A leucine near the C-terminus of the acyl-CoA-binding protein from Nocardia marked one end of the site studied here, where a nanobody's CDR1 gathered around it. The rest of the site ran across neighbouring helices and loops. All structures and binding effects described below were computed, and none was measured.

Target sequence: MTDSQDAFEAAHADVRGLTPPPSQGVALQLYAYFQQAVVGDNTTEPPADDDSDARAKWNLWAGMKGMSRQEARSEYIALVENLKRLAGR

Starting nanobody, 126 residues: EVQLQASGGGLVQAGGSLRLSCAASGRFAGLYAMAWFRQAPGKEREFVTAISRSGSSTSYTDSVKGRFTISRDNAKNTVYLEMNSLKPEDTAVYYCATLLVGIGYSSDYFNNVHYWGQGTQVTVSS

Here is the predicted structure of the unmutated complex.
């Protein structure tokens, strides 16, 4: 395991305990960076047109095509660190 | 949740310069990449430039490269657009916006806007 993987896992655990929880826009970013870090580029079929939340998540992850897993972990960690500062941690 | 206030527009002669500001407020205002779009009369709103959350990465539409510079001050949650060598074709209402997507990974910035600001008018006379 690399140090960046350990920091990524810690950030994922930390974000789950934040109050107040992130807004929808920040939550979408967290979701997409997480998927890009864990899975890589989105090669899945888009969800049904009438599920706007699932479509937004799918679209944002798809838009990260070409971002390496290491880059995605770094973006996720940075976003969580900013959220922790806003929460006074 | 995020509110954006664009300002700094005005009337300027061709070849002149203007600096636009976009002040962001709200708890999570500093957690977004930011972009400028513009809409000329009778035209669709189009992408102009974007800057990453940290300010380390930027993107520009071809017609403004070398003339416009985007920057941000994260202590003030404010994004700037320095516009030089202005042309009559730059006449438009300029809008700042938050983006959900990072810079350099998707060119579909319009469909990744989360919040729009109010516009500020830029008029470049010939």

Both chains are numbered sequentially, without an antibody numbering scheme. The leucine was target L86, which shared a greasy patch with V26, L79 and L83. The binder's R27, F28, L31 and Y32 covered this region, while its CDR3 reached toward target L60, M67 and E71. Each mutant was built on the working design, the best so far, and compared with it. Changes always refer to binder residues.

## R53W

Binder R53, in CDR2, only grazed target N82. Tryptophan there was predicted to leave binding about the same, and was not kept. W53 hydrogen-bonded to target E75 and lay against A78, L79 and N82, but several CDR1 and CDR3 contacts disappeared. Gains and losses may have cancelled.

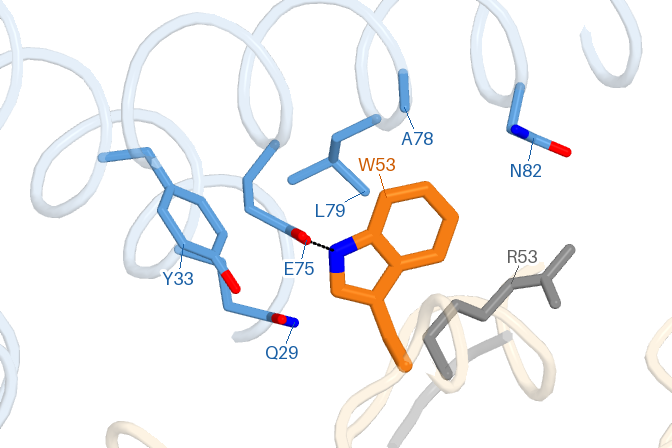
R53W beside target E75, A78, L79 and N82, with the old side chain gray, the new one orange and target residues blue. Each close-up shows one of several predicted models, with close polar atoms joined by dashes; the text follows the consensus of the predictions, so the two can differ.

## Y105L

In CDR3, Y105 rested on target G66, M67 and E71 and hydrogen-bonded to E71. Leucine underperformed in silico. It found target M64 and M67 but had no polar group for the glutamate, suggesting that hydrophobic contact alone served this spot less well.

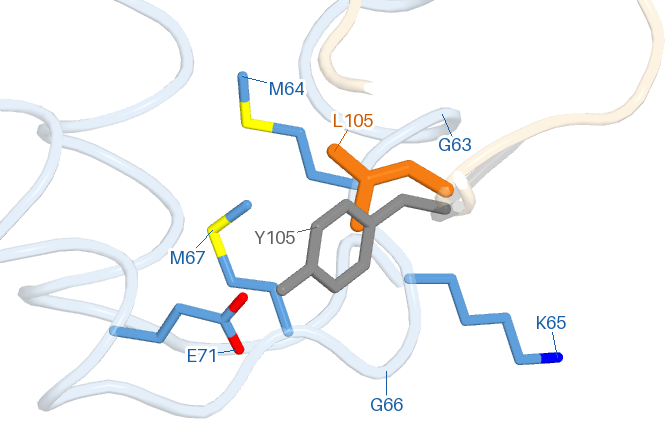
Y105L near target M64, G66, M67 and E71.

## R53G/G102A

This mutant removed the arginine near target N82 and added a methyl group at CDR3's G102, which had brushed target Y33. The pair was predicted to stabilize the complex and became the working design.

G53 made no steady contact, while A102 packed against target M64. Binder S56 gained a hydrogen bond to target E75, and L100 moved from L60 to Q29; binder V101 and H114 lost their contacts. A better fit at M64 or more room for CDR2 could have been responsible, but neither change was tested alone.

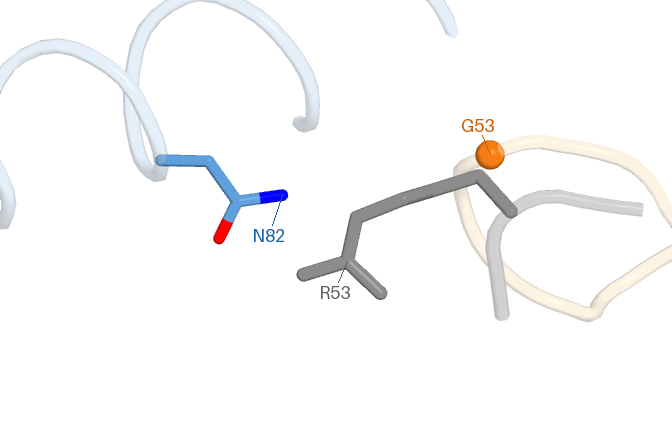
R53G beside target N82.

## Y105R/S106A

Y105 now touched target M64 as well as G66, M67 and E71, and binder S106 lay against G63. The predicted effect of replacing both was strongly negative. R105 formed a salt bridge with E71 but packed only on M67, A106 lost contact, and binder L31 lost its backbone bond to target Q29. Charge pairing apparently could not make up for these losses.

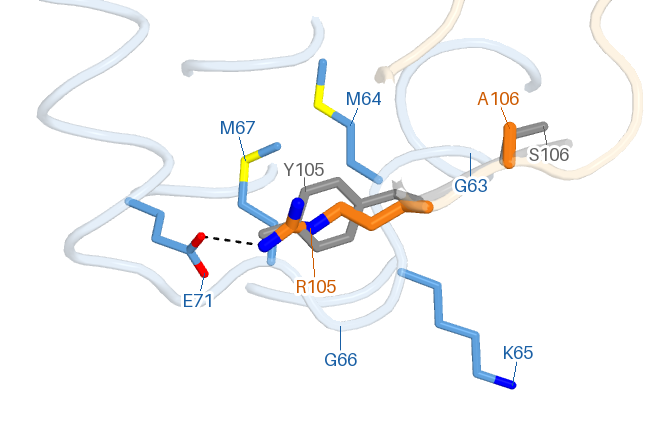
Y105R/S106A near target G63, M64, M67 and E71.

## L31K

CDR1's L31 sat among target V26, L79, N82, L83 and L86, with its backbone hydrogen-bonded to Q29. Lysine was expected to hurt binding severely, and no reliable pose emerged. Placing a charge among these mostly nonpolar side chains was probably costly.

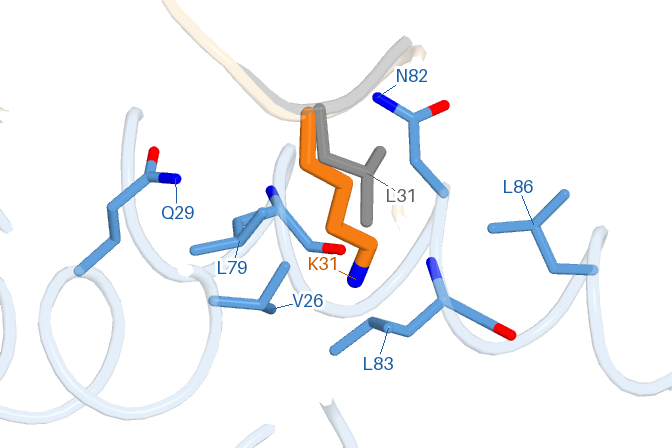
L31K, overlaid on the working design's pose, among target V26, L79, N82, L83 and L86.

## L31G

The same leucine, nestled between target V26, L79 and L83, was next replaced by glycine. This was predicted to destabilize the complex greatly, and the binder could not be placed with confidence. Glycine offers no side-chain interaction and may also have loosened the loop.

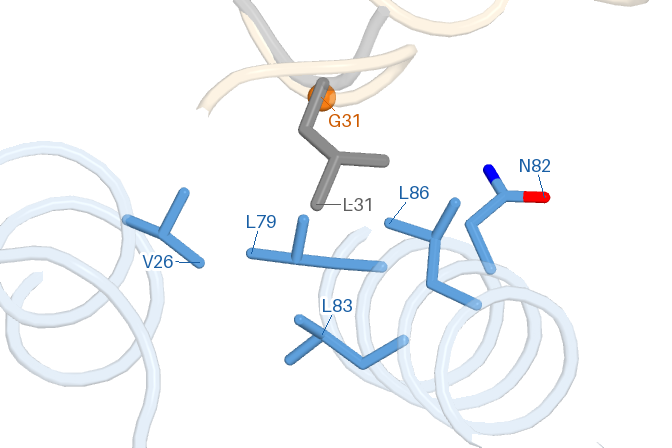
L31G, overlaid on the working design's pose, with target V26, L79, L83 and L86.

## F28Y/L100Q

Binder F28 packed against target P22, S23, V26, L83 and L86, and L100 against G25 and Q29. With both changed, the mutant performed about equally in silico and was set aside. Y28 kept the ring's contacts and bonded to the backbone of target P21, while Q100 traded packing for a bond to the backbone of G25. The new bonds may merely have repaid the cost of taking polar groups out of water.

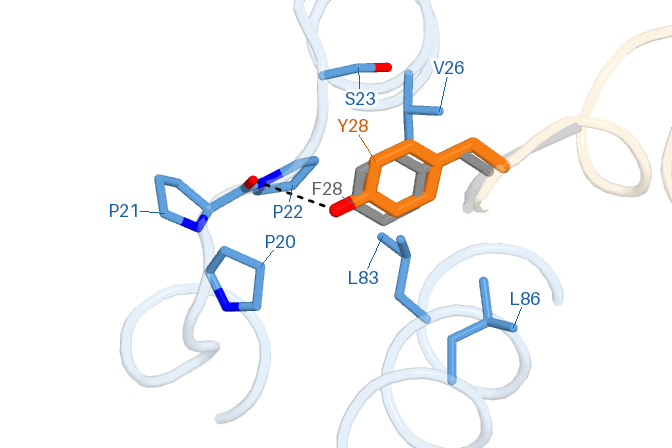
F28Y beside target P21, P22, V26, L83 and L86.

## L31Y/S56T

L31 occupied the target's greasy patch, and CDR2's S56 hydrogen-bonded to target E75. Enlarging both had a strongly negative predicted effect and left no trustworthy pose. Tyrosine may have been too bulky for the leucine's place, though threonine's share was unknown.

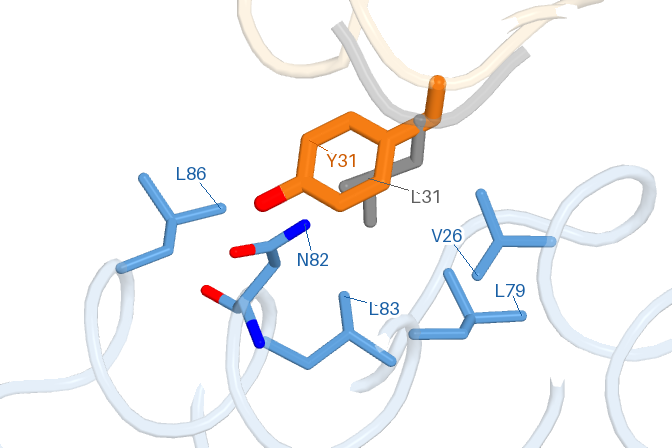
L31Y among target V26, L79, N82, L83 and L86.

## R27M/Y32K

Binder R27 lay on target P20 and bonded to the backbone of L86, while Y32 covered G25 and V26 and bonded to S23. The double mutant underperformed badly in silico, with no dependable pose. Methionine lacks arginine's hydrogen-bond donors and lysine lacks tyrosine's flat face, so either change could have contributed.

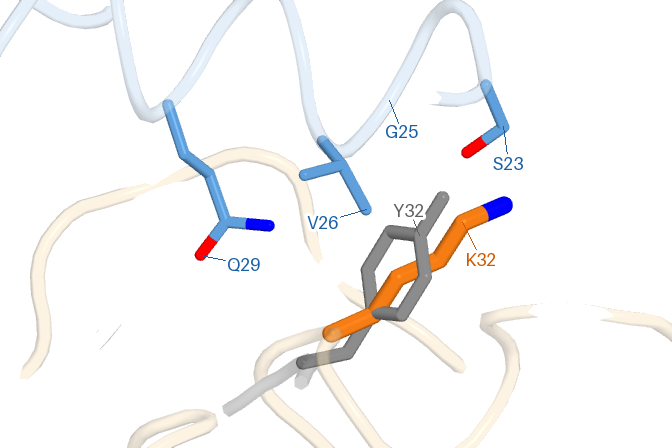
Y32K near target S23, G25, V26 and Q29.

## S56D/A102V

S56 bonded to target E75, and A102 touched target M64. Together, aspartate and valine were expected to hurt considerably. The binder took a different pose, in which D56 had no steady partner and V102 skimmed target P21, P22 and S23. Repulsion from E75 and crowding at M64 were both plausible causes.

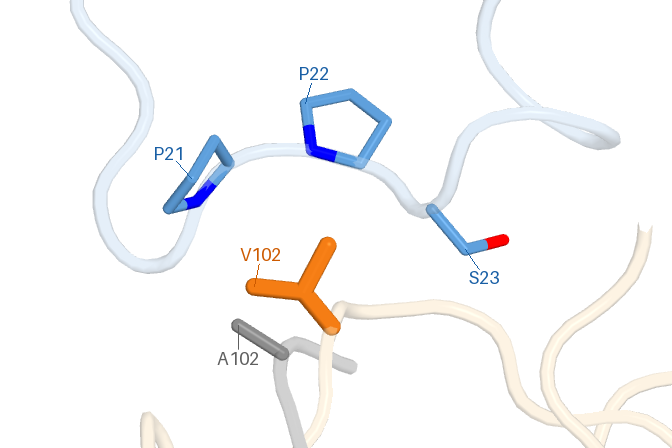
A102V near target P21, P22 and S23, with the earlier binder overlaid on the mutant's pose.

## R27Y

Here R27, which touched target P20 and the backbone of L86, was changed alone. Tyrosine outperformed it in silico and was carried into the working design. Y27 retained both interactions and also packed against L86. A rigid ring with a hydroxyl seemed well suited to a spot combining proline, leucine and an available backbone group.

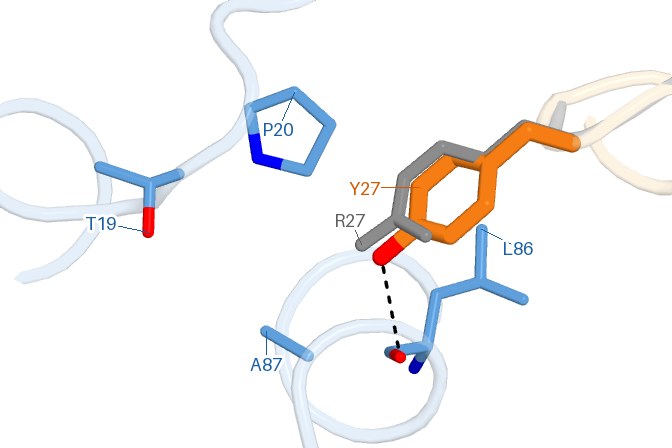
R27Y beside target T19, P20, L86 and A87.

## A102Y

The methyl group of binder A102 rested on target M64. Tyrosine was predicted to destabilize the complex markedly. Y102 made a backbone hydrogen bond to target Y33, and binder L100 and V101 regained L60. However, the bonds from binder L31 to Q29, Y32 to S23 and S54 to E75 all broke. The large ring probably pushed the binder out of register.

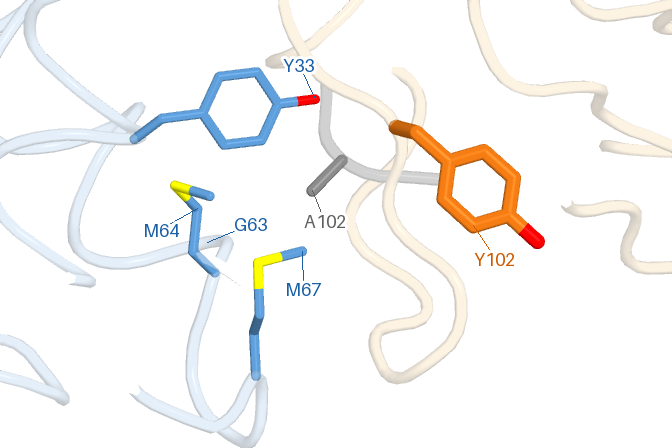
A102Y near target Y33, G63, M64 and M67.

## Y32H/Y105H

Binder Y32 covered target G25 and V26 and bonded to S23, while Y105 spanned G66, M67 and E71. Histidine at both positions was expected to hurt greatly. H32 made only glancing contact, and binder L100 left Q29. H105 still bonded to E71 and packed on M64 and M67. The smaller rings probably fitted less well, but their effects could not be separated.

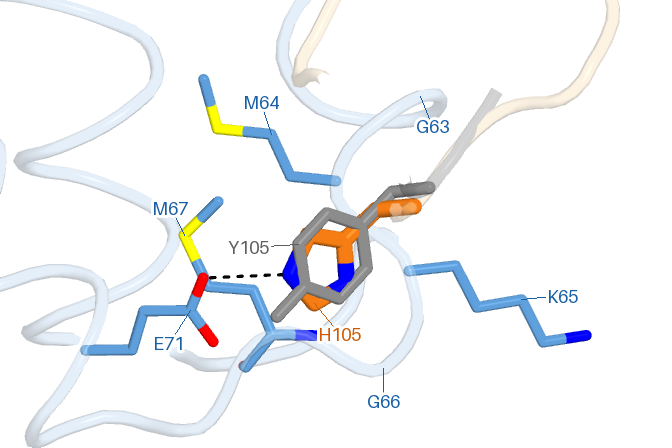
Y105H near target M64, G66, M67 and E71.

## L31M

Binder L31, still among target V26, L79, N82, L83 and L86, became methionine. The predicted effect was negative. M31 reproduced the leucine's contacts, although binder S54 lost its bond to target E75. The local contacts did not explain the decline; methionine's greater flexibility was one possibility.

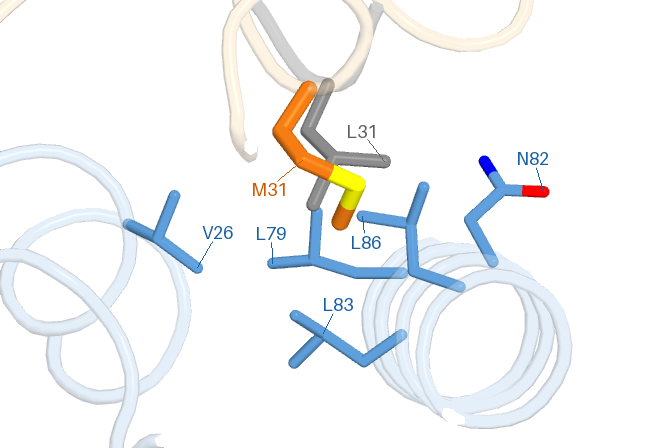
L31M among target V26, L79, N82, L83 and L86.

## F28Y

F28 packed on target P22, S23, V26 and L83, now with Y27 as its neighbour in the binder. Adding a hydroxyl was predicted to destabilize the complex severely. Y28 had no steady contact, and Y27 lost P20 and its bond to L86, although binder G30 gained a backbone bond to N82. The same change had been tolerated alongside R27 and Q100, so its effect appeared to depend on context.

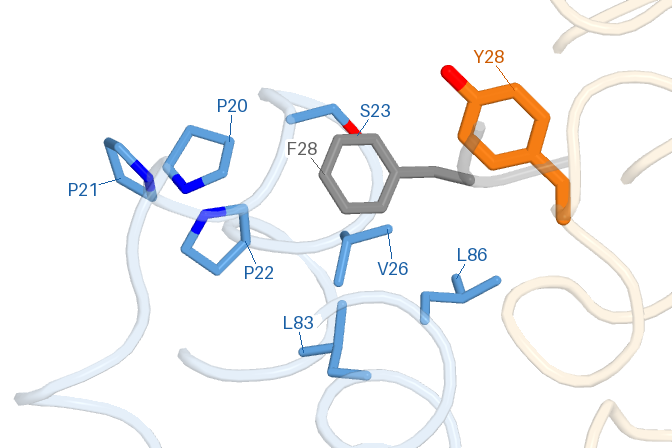
F28Y near target P20, P22, V26, L83 and L86.

## G53R/Y105G

Binder G53 had no steady partner, whereas Y105 engaged target G66, M67 and E71. Restoring the arginine while removing the ring underperformed by a wide margin in silico. R53 formed a salt bridge with target E75, bonded to Q29 and packed on L79, but binder S54 and S56 both lost E75, and G105 made no steady contact. The arginine's gains apparently fell short of what the ring and serines had supplied.

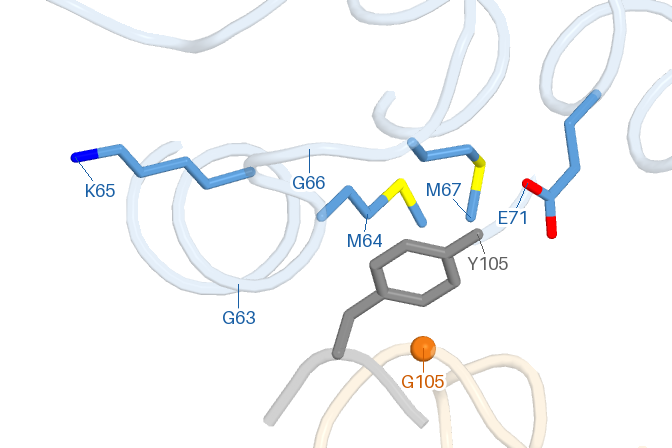
Y105G beside target M64, G66, M67 and E71.

## L31S

Serine replaced binder L31 amid target V26, L79, N82, L83 and L86. Predicted binding was essentially unchanged, and the leucine stayed. S31 gave up the packing but kept the backbone bond to Q29 and added a hydrogen bond to N82. That bond, which glycine's missing side chain could not offer, may have compensated. Hydrophobicity alone therefore did not explain this position.

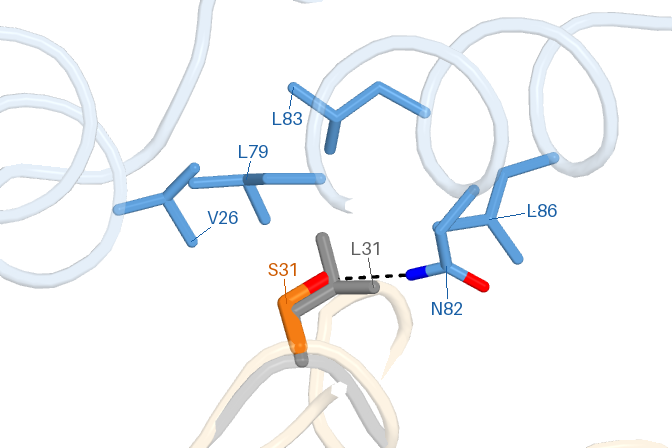
L31S among target V26, L79, N82, L83 and L86.

## S54G

CDR2's S54 hydrogen-bonded to target E75. Glycine was expected to hurt, and was not adopted. G54 made no steady contact and binder S56 also let go of E75, although F28 regained L86. The serines seemed to hold the glutamate as a pair.

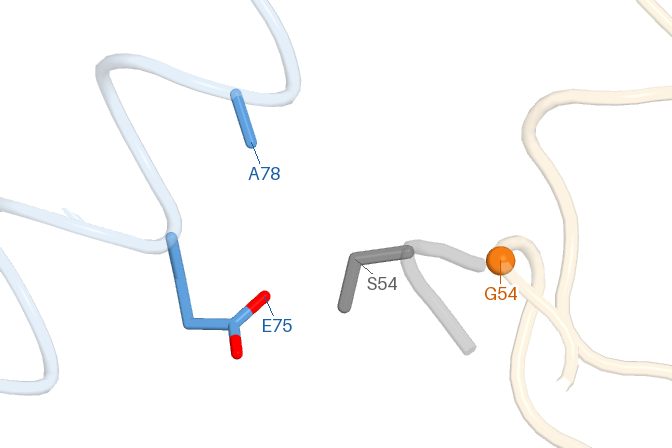
S54G beside target E75 and A78.

## What the predictions favored

The best design was R27Y/R53G/G102A. It far outperformed the starting nanobody in silico, and its interface was modelled with confidence.

Final sequence: EVQLQASGGGLVQAGGSLRLSCAASGYFAGLYAMAWFRQAPGKEREFVTAISGSGSSTSYTDSVKGRFTISRDNAKNTVYLEMNSLKPEDTAVYYCATLLVAIGYSSDYFNNVHYWGQGTQVTVSS

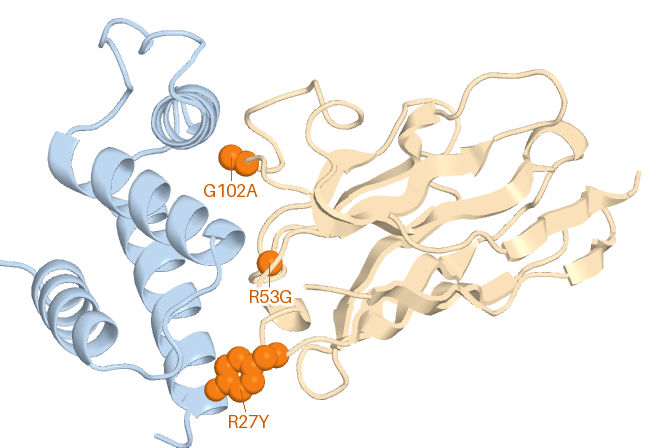
The final complex, with the target pale blue, the binder pale orange and side chains that differ from the start as orange spheres.

In the predictions, CDR1 carried much of the interface. They favored tyrosine at binder position 27 against target P20 and L86, phenylalanine at 28 against P22, V26 and L83, and tyrosine at 32 over S23, G25 and V26, although 32 was never changed alone. Position 31 accepted leucine for packing or serine for bonding to N82, each with its backbone bound to Q29.

Elsewhere, the favored arrangement offered target E75 serine hydroxyls at binder positions 54 and 56, next to glycine at 53. It gave M64 a small alanine at 102, and G66, M67 and E71 a tyrosine at 105 that both packed and hydrogen-bonded.

The predictions argued against lysine, glycine or methionine at 31, bulk at 102, a tyrosine at 28 beside Y27, and the loss of S54 or Y105. Mutants with tyrosine at 31 or aspartate at 56 also fared poorly, though each carried a second change. New salt bridges to the target's glutamates did not rescue mutants that gave up established packing and hydrogen bonds.